# Substitutions in a minibinder against peptide deformylase

The target was peptide deformylase from Bacteroidota.

Target sequence: MIYPIVAYGNPVLRKECDEIDEGKDISELIENMFQTMYAAKGVGLAAPQIGKSLRLFVVDATPFSEDEPEGEFEKIDFSKLKQLKKVFINPIIEDQMGQKWPFSEGCLSIPGIREDVVRKSEIEVSYFDENWNFKEEVFRGVGARIIQHEYDHIEGVLFTDHLNPFKRQLLKRKFTDISKGKVDVDYKMKFIR

Starting minibinder sequence: QTPYEKYLEAQLNKLMEEIEEMLKNGEIDDDEYEYFFDLFEEAIDNGNYEKFIKKARKFLKKR

A model of the two together, with the target as the first chain:
Amino acid sequence: MIYPIVAYGNPVLRKECDEIDEGKDISELIENMFQTMYAAKGVGLAAPQIGKSLRLFVVDATPFSEDEPEGEFEKIDFSKLKQLKKVFINPIIEDQMGQKWPFSEGCLSIPGIREDVVRKSEIEVSYFDENWNFKEEVFRGVGARIIQHEYDHIEGVLFTDHLNPFKRQLLKRKFTDISKGKVDVDYKMKFIR
Amino acid sequence: QTPYEKYLEAQLNKLMEEIEEMLKNGEIDDDEYEYFFDLFEEAIDNGNYEKFIKKARKFLKKR
Repeated sequence: MIYPIVAYGNPVLRKECDEIDEGKDISELIENMFQTMYAAKGVGLAAPQIGKSLRLFVVDATPFSEDEPEGEFEKIDFSKLKQLKKVFINPIIEDQMGQKWPFSEGCLSIPGIREDVVRKSEIEVSYFDENWNFKEEVFRGVGARIIQHEYDHIEGVLFTDHLNPFKRQLLKRKFTDISKGKVDVDYKMKFIR
Repeated sequence: QTPYEKYLEAQLNKLMEEIEEMLKNGEIDDDEYEYFFDLFEEAIDNGNYEKFIKKARKFLKKR
């Protein structure tokens, strides 16, 4: 099942999401979230983006591993990206470390906008996987970036909140156009109306 | 742009951020958020920030 993606302006995108009771069978929800993400050609999807205020997101960065790198990033980053198809249930970013670096972010809920966002390059995350096994991992680089972006969603934060005030002001008209359904995308969306 | 217009723009953005924080904290419901979000969009569309600012200030003062 493919869910409509909730557009900017919907209150569900601004809430702190609820934890999921340990051991709850959410396997169908997880499968549908991956299908929804793939249909929209995304690399991450958080539950609030499908209208569910749950501390749950999915990531599949394996498409990045399909492009052969040029220059210095090739083997180690792509090797780790090949392994980055994961489910994050009740995640906590325990620490953020390393240098701050800019990376171009976009969001399925805010289509047609990509902006550089500065975040730290490394994170330590505790979470449960799709089998309710507890995990504790350090992610770096692009993998960390995708997870930081999705984690913001379950905290009611959008990537555009990290932009400087002048850039946010310049984008206000585009944001209102998105909330009204003035978008050009090939995936199903739900608007606040 | 006059200094007063810059002031109104800054107040608009500040007040909408406060409303977003209230929703995040569970201090307002979806209907209250949507009401102010609609007024905020109207202000962006027509440039009349004063209607939003007056309504938001009155609401926040009641708390």

Nothing was measured in a laboratory: every structure and every outcome described here was a computational prediction.

## The target-facing side of helix 2

The first candidate, Glu41Val in the binder's helix 2, was predicted to be beneficial and became the baseline. Glutamate had rested against target Thr176 and hydrogen-bonded to Ser179. Valine gave up that bond but packed against both Thr176 and Lys180, suggesting that a compact nonpolar group suited this spot better than a charged one.

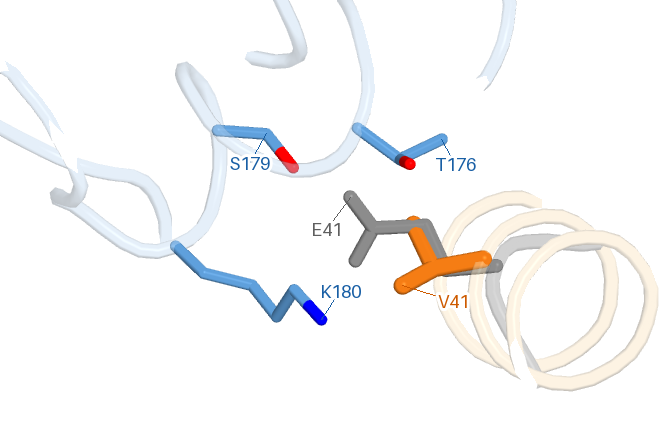
Glu41Val beside target Thr176, Ser179 and Lys180, with the old side chain in gray, the new one in orange and target residues in blue. These views use one predicted model apiece and draw its polar contacts as dashes; some don't hold up in repeat predictions, and the text doesn't count them.

Phe37Gly was predicted to destabilize the complex severely. The ring had lain against target Tyr8, Gly9, Ser179 and Ile192, and without it no reliable pose emerged. Glycine has no side chain to fill that space and also favors helices poorly, so both effects may have contributed.

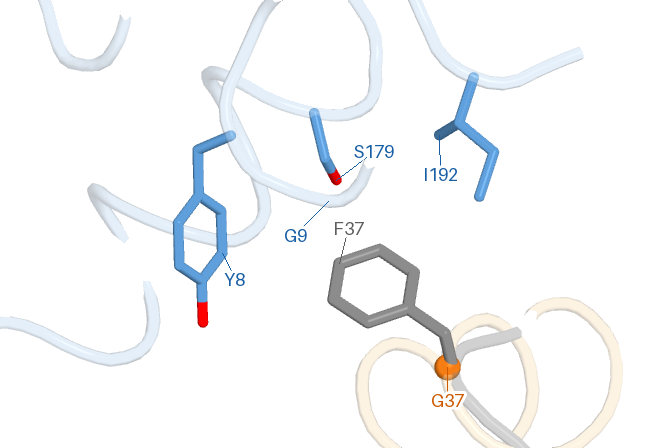
Phe37Gly laid onto the baseline pose, with target Tyr8, Gly9, Ser179 and Ile192.

Tyr33Glu came out far behind in the prediction. Tyrosine had packed against target Pro11, whereas the glutamate variant could not be placed with confidence. A carboxylate is probably a poor replacement for an aromatic ring against proline's nonpolar surface.

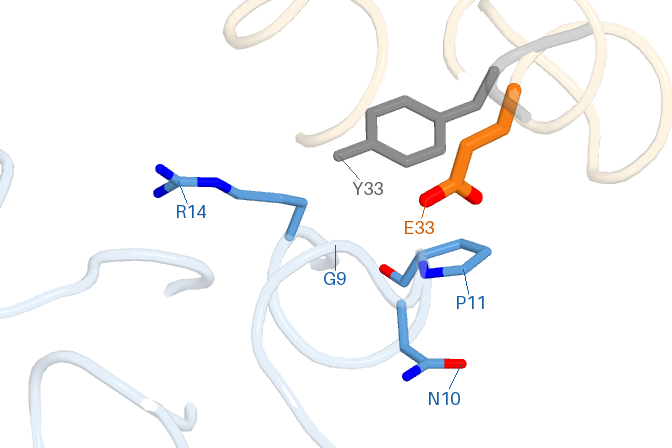
Tyr33Glu laid onto the baseline pose, with target Gly9, Asn10, Pro11 and Arg14.

Glu34Asp/Tyr35Asn/Phe40Trp was much less likely to bind, by the model. Binder Glu34 had touched target Pro11 and Ile192, Phe40 had met Lys172 and Thr176, and Tyr35 had no steady partner. With three changes and no dependable pose, the loss could not be assigned to any one of them.

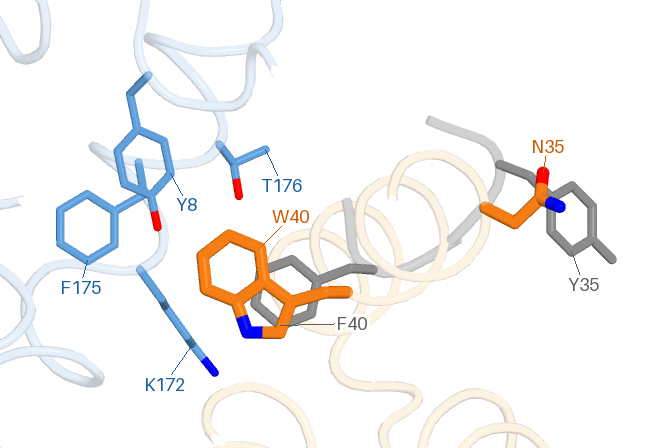
Phe40Trp and Tyr35Asn, with target Tyr8, Lys172, Phe175 and Thr176.

## Around target Pro11 and Arg14

Glu20Asp, in helix 1, was predicted to be deleterious. Both acids packed against target Arg14 and formed a salt bridge with it, and binder Tyr33 even gained contact with that arginine. The contacts therefore did not explain the decline.

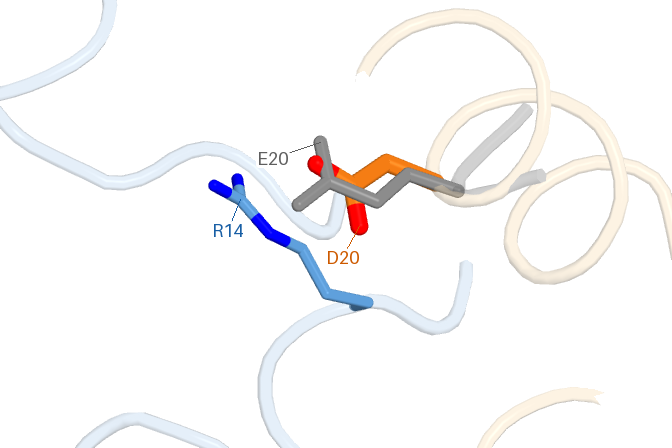
Glu20Asp next to target Arg14.

Tyr33Phe was expected to be a much weaker binder. Phenylalanine still packed against target Pro11, although elsewhere binder Glu9 lost its hydrogen bond to target Gln169. Since only a hydroxyl had been removed, that group appeared to matter, but the contacts did not reveal why it mattered so much.

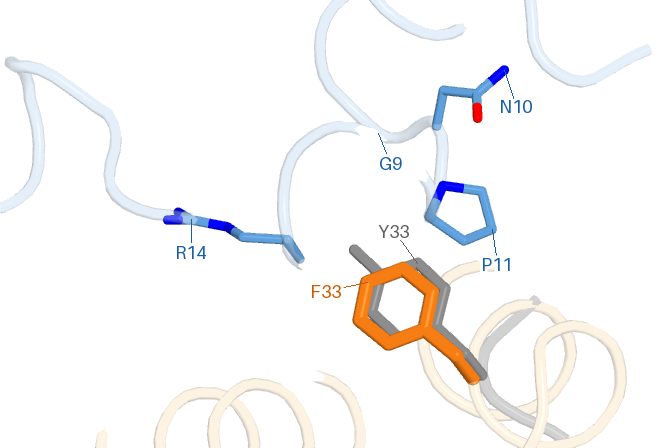
Tyr33Phe with target Gly9, Asn10, Pro11 and Arg14.

## The polar contacts of helices 1 and 2

Lys24Trp/Phe37Asn/Asp45Thr fell far behind the baseline in the prediction and gave no trustworthy pose. Binder Lys24 had touched target Glu16 and hydrogen-bonded to the Glu155 backbone, while Asp45 had formed salt bridges with Arg173 and Lys180. Removing both charges could have been costly, and so could losing the Phe37 ring, as the glycine variant had suggested.

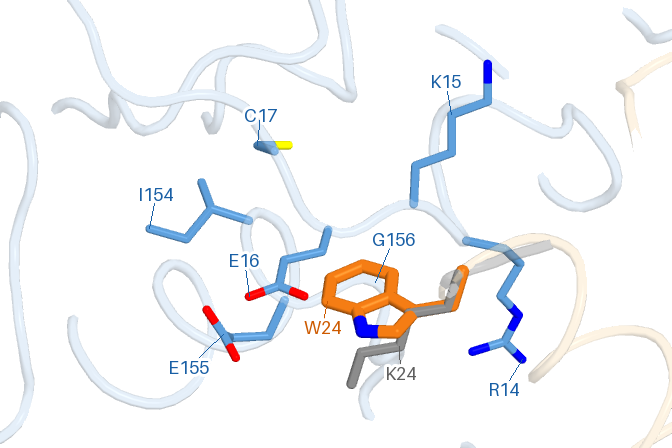
Lys24Trp laid onto the baseline pose, with target Arg14, Lys15, Glu16, Glu155 and Gly156.

Asp38Arg was predicted to stabilize the complex and was carried forward. Aspartate had formed a salt bridge with target Arg193, which the new arginine only grazed. The contacts did not account for the gain, a reminder that a modelled salt bridge is not always worth preserving.

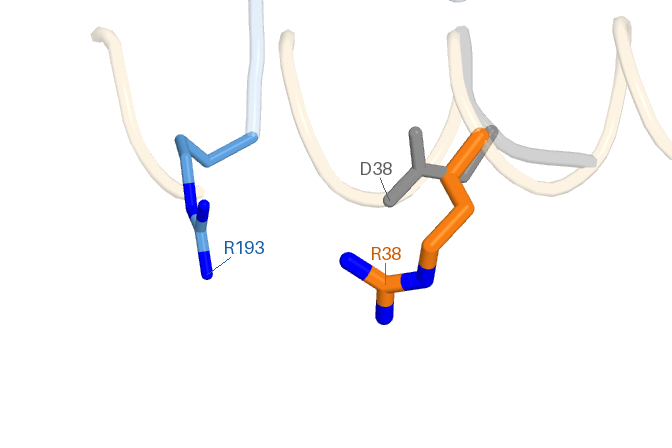
Asp38Arg near target Arg193.

Tyr33Leu/Arg38Met/Phe40Asn was predicted to be strongly deleterious, and its placement was uncertain. It removed the aromatic rings that had met target Pro11 and the Lys172/Thr176 pair, along with the arginine near target Arg193. The earlier sensitivity of binder position 33 made it a plausible cause, though this candidate did not isolate it.

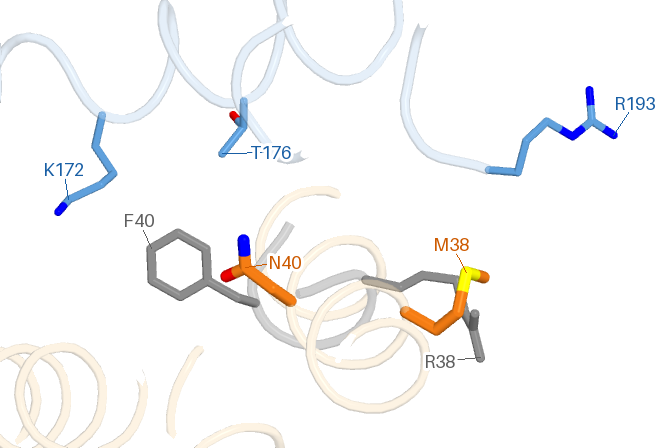
Phe40Asn and Arg38Met laid onto the baseline pose, with target Lys172, Thr176 and Arg193.

Lys24Arg came out ahead in the prediction and joined the baseline. Arginine lost lysine's packing on target Glu16 but kept the hydrogen bond to the Glu155 backbone and added one to the Gly156 backbone. Its guanidinium group can donate in several directions, which may have outweighed the nearby positive charge of target Arg14. Binder Glu34 also gained a salt bridge with target Arg193.

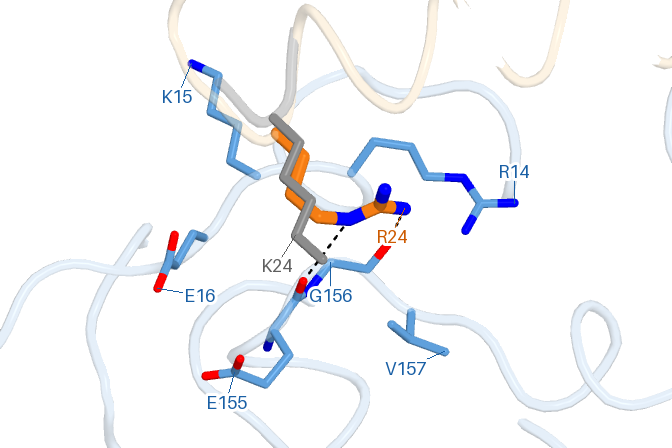
Lys24Arg with target Arg14, Lys15, Glu16, Glu155, Gly156 and Val157.

Asp30Gln, in helix 2, was less likely to bind, by the model. Packing on target Pro11 survived, but the salt bridge with Lys15 became an ordinary hydrogen bond, suggesting that the negative charge was useful. Other contacts shifted too: binder Tyr33 gained a bond to the target Gly9 backbone, while binder Glu9 and Glu34 lost their links to Gln169 and Arg193.

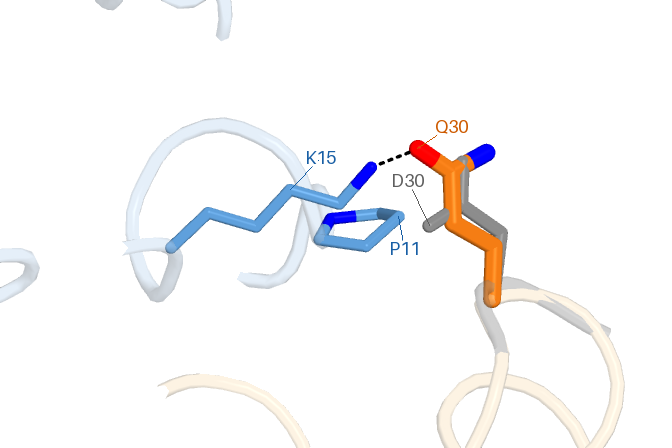
Asp30Gln beside target Pro11 and Lys15.

Asn13Asp/Glu20Ile/Phe40Tyr/Glu42Asp was expected to be a stronger binder, and all four substitutions were kept. Binder Asp13 traded asparagine's hydrogen bonds to target Gln169 and Lys172 for a salt bridge with Lys172. Ile20 packed against target Arg14 instead of pairing with its charge. Tyr40 only brushed Lys172, and position 42 had no steady contact before or after. The new charge pair and the packing on arginine were plausible contributors, but neither was tested alone.

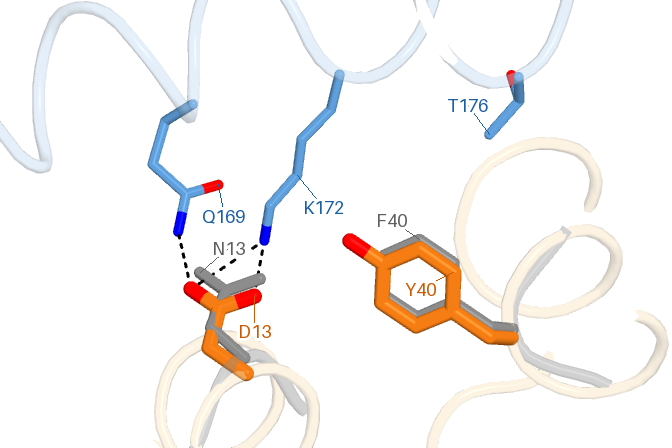
Asn13Asp and Phe40Tyr, with target Gln169, Lys172 and Thr176.

## Along helix 2 and across to target Arg168

Asp30Phe/Glu34Trp/Ile44Tyr/Asp45Trp was predicted to destabilize the complex greatly, leaving no credible pose. Binder Asp30 and Asp45 had paired with target Lys15 and Lys180, Glu34 had lain against Pro11 and Ile192, and Ile44 had fitted against Lys172, Arg173 and Thr176. Four aromatic replacements removed the charge pairs and may also have crowded the interface.

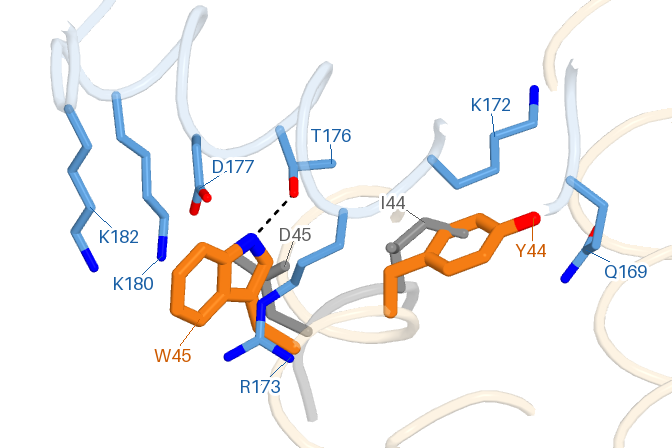
Asp45Trp and Ile44Tyr, with target Gln169, Lys172, Arg173, Thr176, Asp177 and Lys180.

Glu17Asp, in helix 1, was predicted to be neutral and was not retained. Glutamate had been making only faint contact with target Arg168, whereas aspartate formed a salt bridge. Such pairs often add little when exposed to water, which might explain the unchanged outcome.

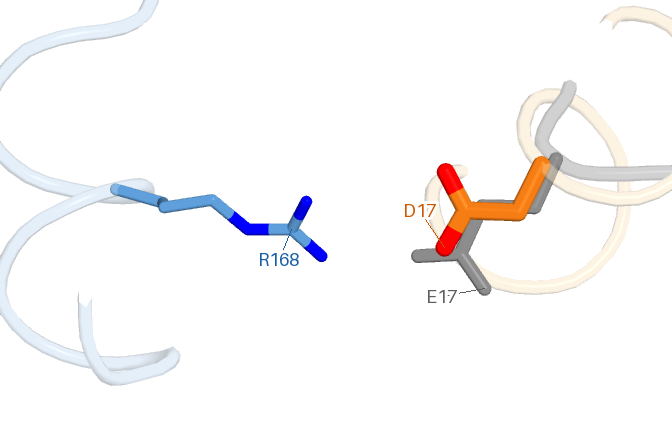
Glu17Asp next to target Arg168.

Glu34Ser came out about level in the prediction, so the baseline stood. The small serine scarcely reached target Pro11 and Ile192, against which glutamate had packed. Apparently neither glutamate's charge nor its length was essential here.

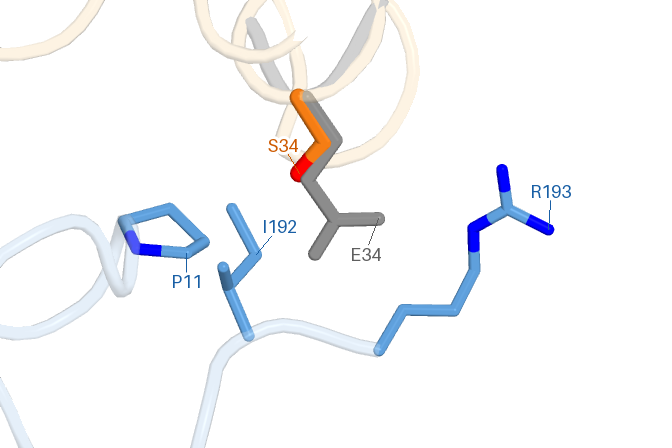
Glu34Ser with target Pro11, Ile192 and Arg193.

## The Pro11 patch and helix 1

Asp30Met/Tyr33Glu/Glu34Lys was far less likely to bind, by the model, and no pose could be trusted. All three original residues had touched target Pro11. Asp30 had also paired with Lys15, and Tyr33 had hydrogen-bonded to the Gly9 backbone. Tyr33Glu alone had caused a large predicted loss earlier, so it may have been sufficient here.

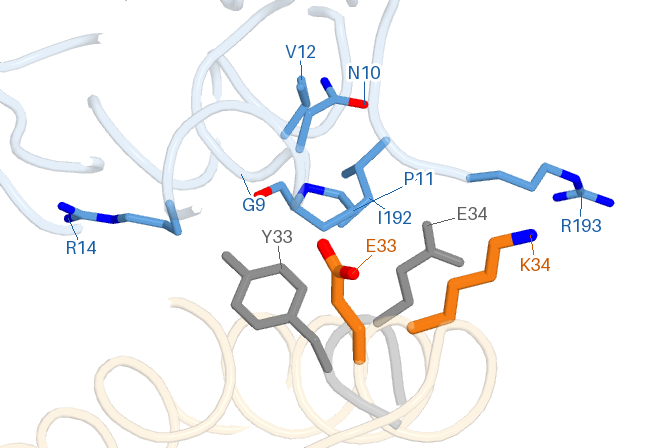
Tyr33Glu and Glu34Lys laid onto the baseline pose, with target Gly9, Pro11, Arg14, Ile192 and Arg193.

Leu23Met/Glu34Leu/Arg57Ser was predicted to be beneficial and became the baseline. Binder Met23 kept leucine's contacts with target Pro11 and Lys15 and reached Arg14 as well. Leu34 offered a nonpolar side chain to Pro11 and Ile192, while position 57, in helix 3, had no steady target contact either way. Elsewhere, binder Glu17 regained a salt bridge with target Arg168, and Tyr33 lost its bond to Gly9. Better packing around Pro11 was a reasonable explanation, though no single substitution could be credited.

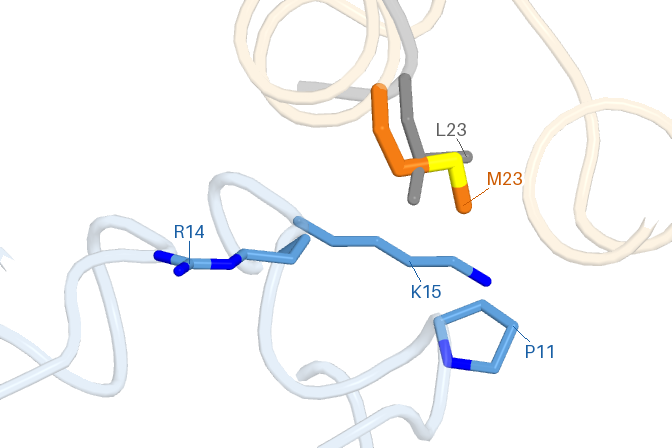
Leu23Met with target Pro11, Arg14 and Lys15.

Glu9Asn, in helix 1, left the prediction essentially unchanged and was not adopted. Glutamate had hydrogen-bonded to target Gln169, while asparagine only skimmed Gln169 and Lys172. That bond thus seemed to contribute little.

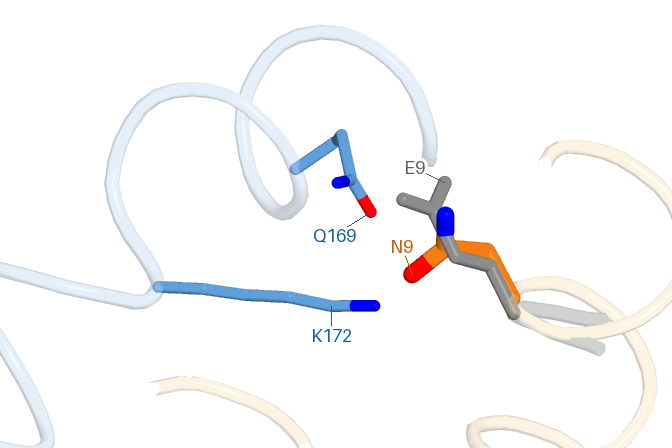
Glu9Asn near target Gln169 and Lys172.

## The interface as a whole

The best design carried Asn13Asp/Glu20Ile/Leu23Met/Lys24Arg/Glu34Leu/Asp38Arg/Phe40Tyr/Glu41Val/Glu42Asp/Arg57Ser. It came out far ahead of the starting design in the prediction, with a confidently modelled interface.

Final minibinder sequence: QTPYEKYLEAQLDKLMEEIIEMMRNGEIDDDEYLYFFRLYVDAIDNGNYEKFIKKASKFLKKR

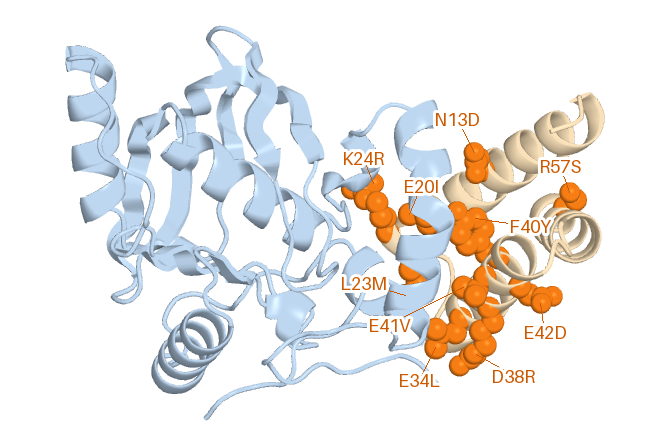
The whole final complex, with the target in pale blue, the binder in pale orange and side chains that differ from the start as orange spheres.

The predictions favored a binder whose helix 2 laid aromatic and nonpolar groups along the target. Tyr33 against target Pro11 and Phe37 against Tyr8, Gly9, Ser179 and Ile192 appeared to be the anchors, since every candidate that changed either fell far behind. A compact valine at binder position 41 suited target Thr176, with Ile44 packing nearby. Binder Ile20, Met23 and Leu34 covered the region around target Pro11 and Arg14, although they arrived only in combinations.

Among polar residues, the predictions favored an acid at binder position 30 facing target Lys15, arginine at 24 bonding to the target backbone around Glu155, and arginine over aspartate at 38, which ended up bonded to the target Arg193 backbone. Binder Asp13 and Asp45 paired with target Lys172 and Lys180, but their separate value was untested. Binder positions 9, 17 and 34 each tolerated a smaller polar residue. The changes to avoid, by these predictions, were altering either aromatic anchor (even by one hydroxyl), neutralizing Asp30, shortening Glu20 to aspartate, and loading helix 2 with several bulky rings at once.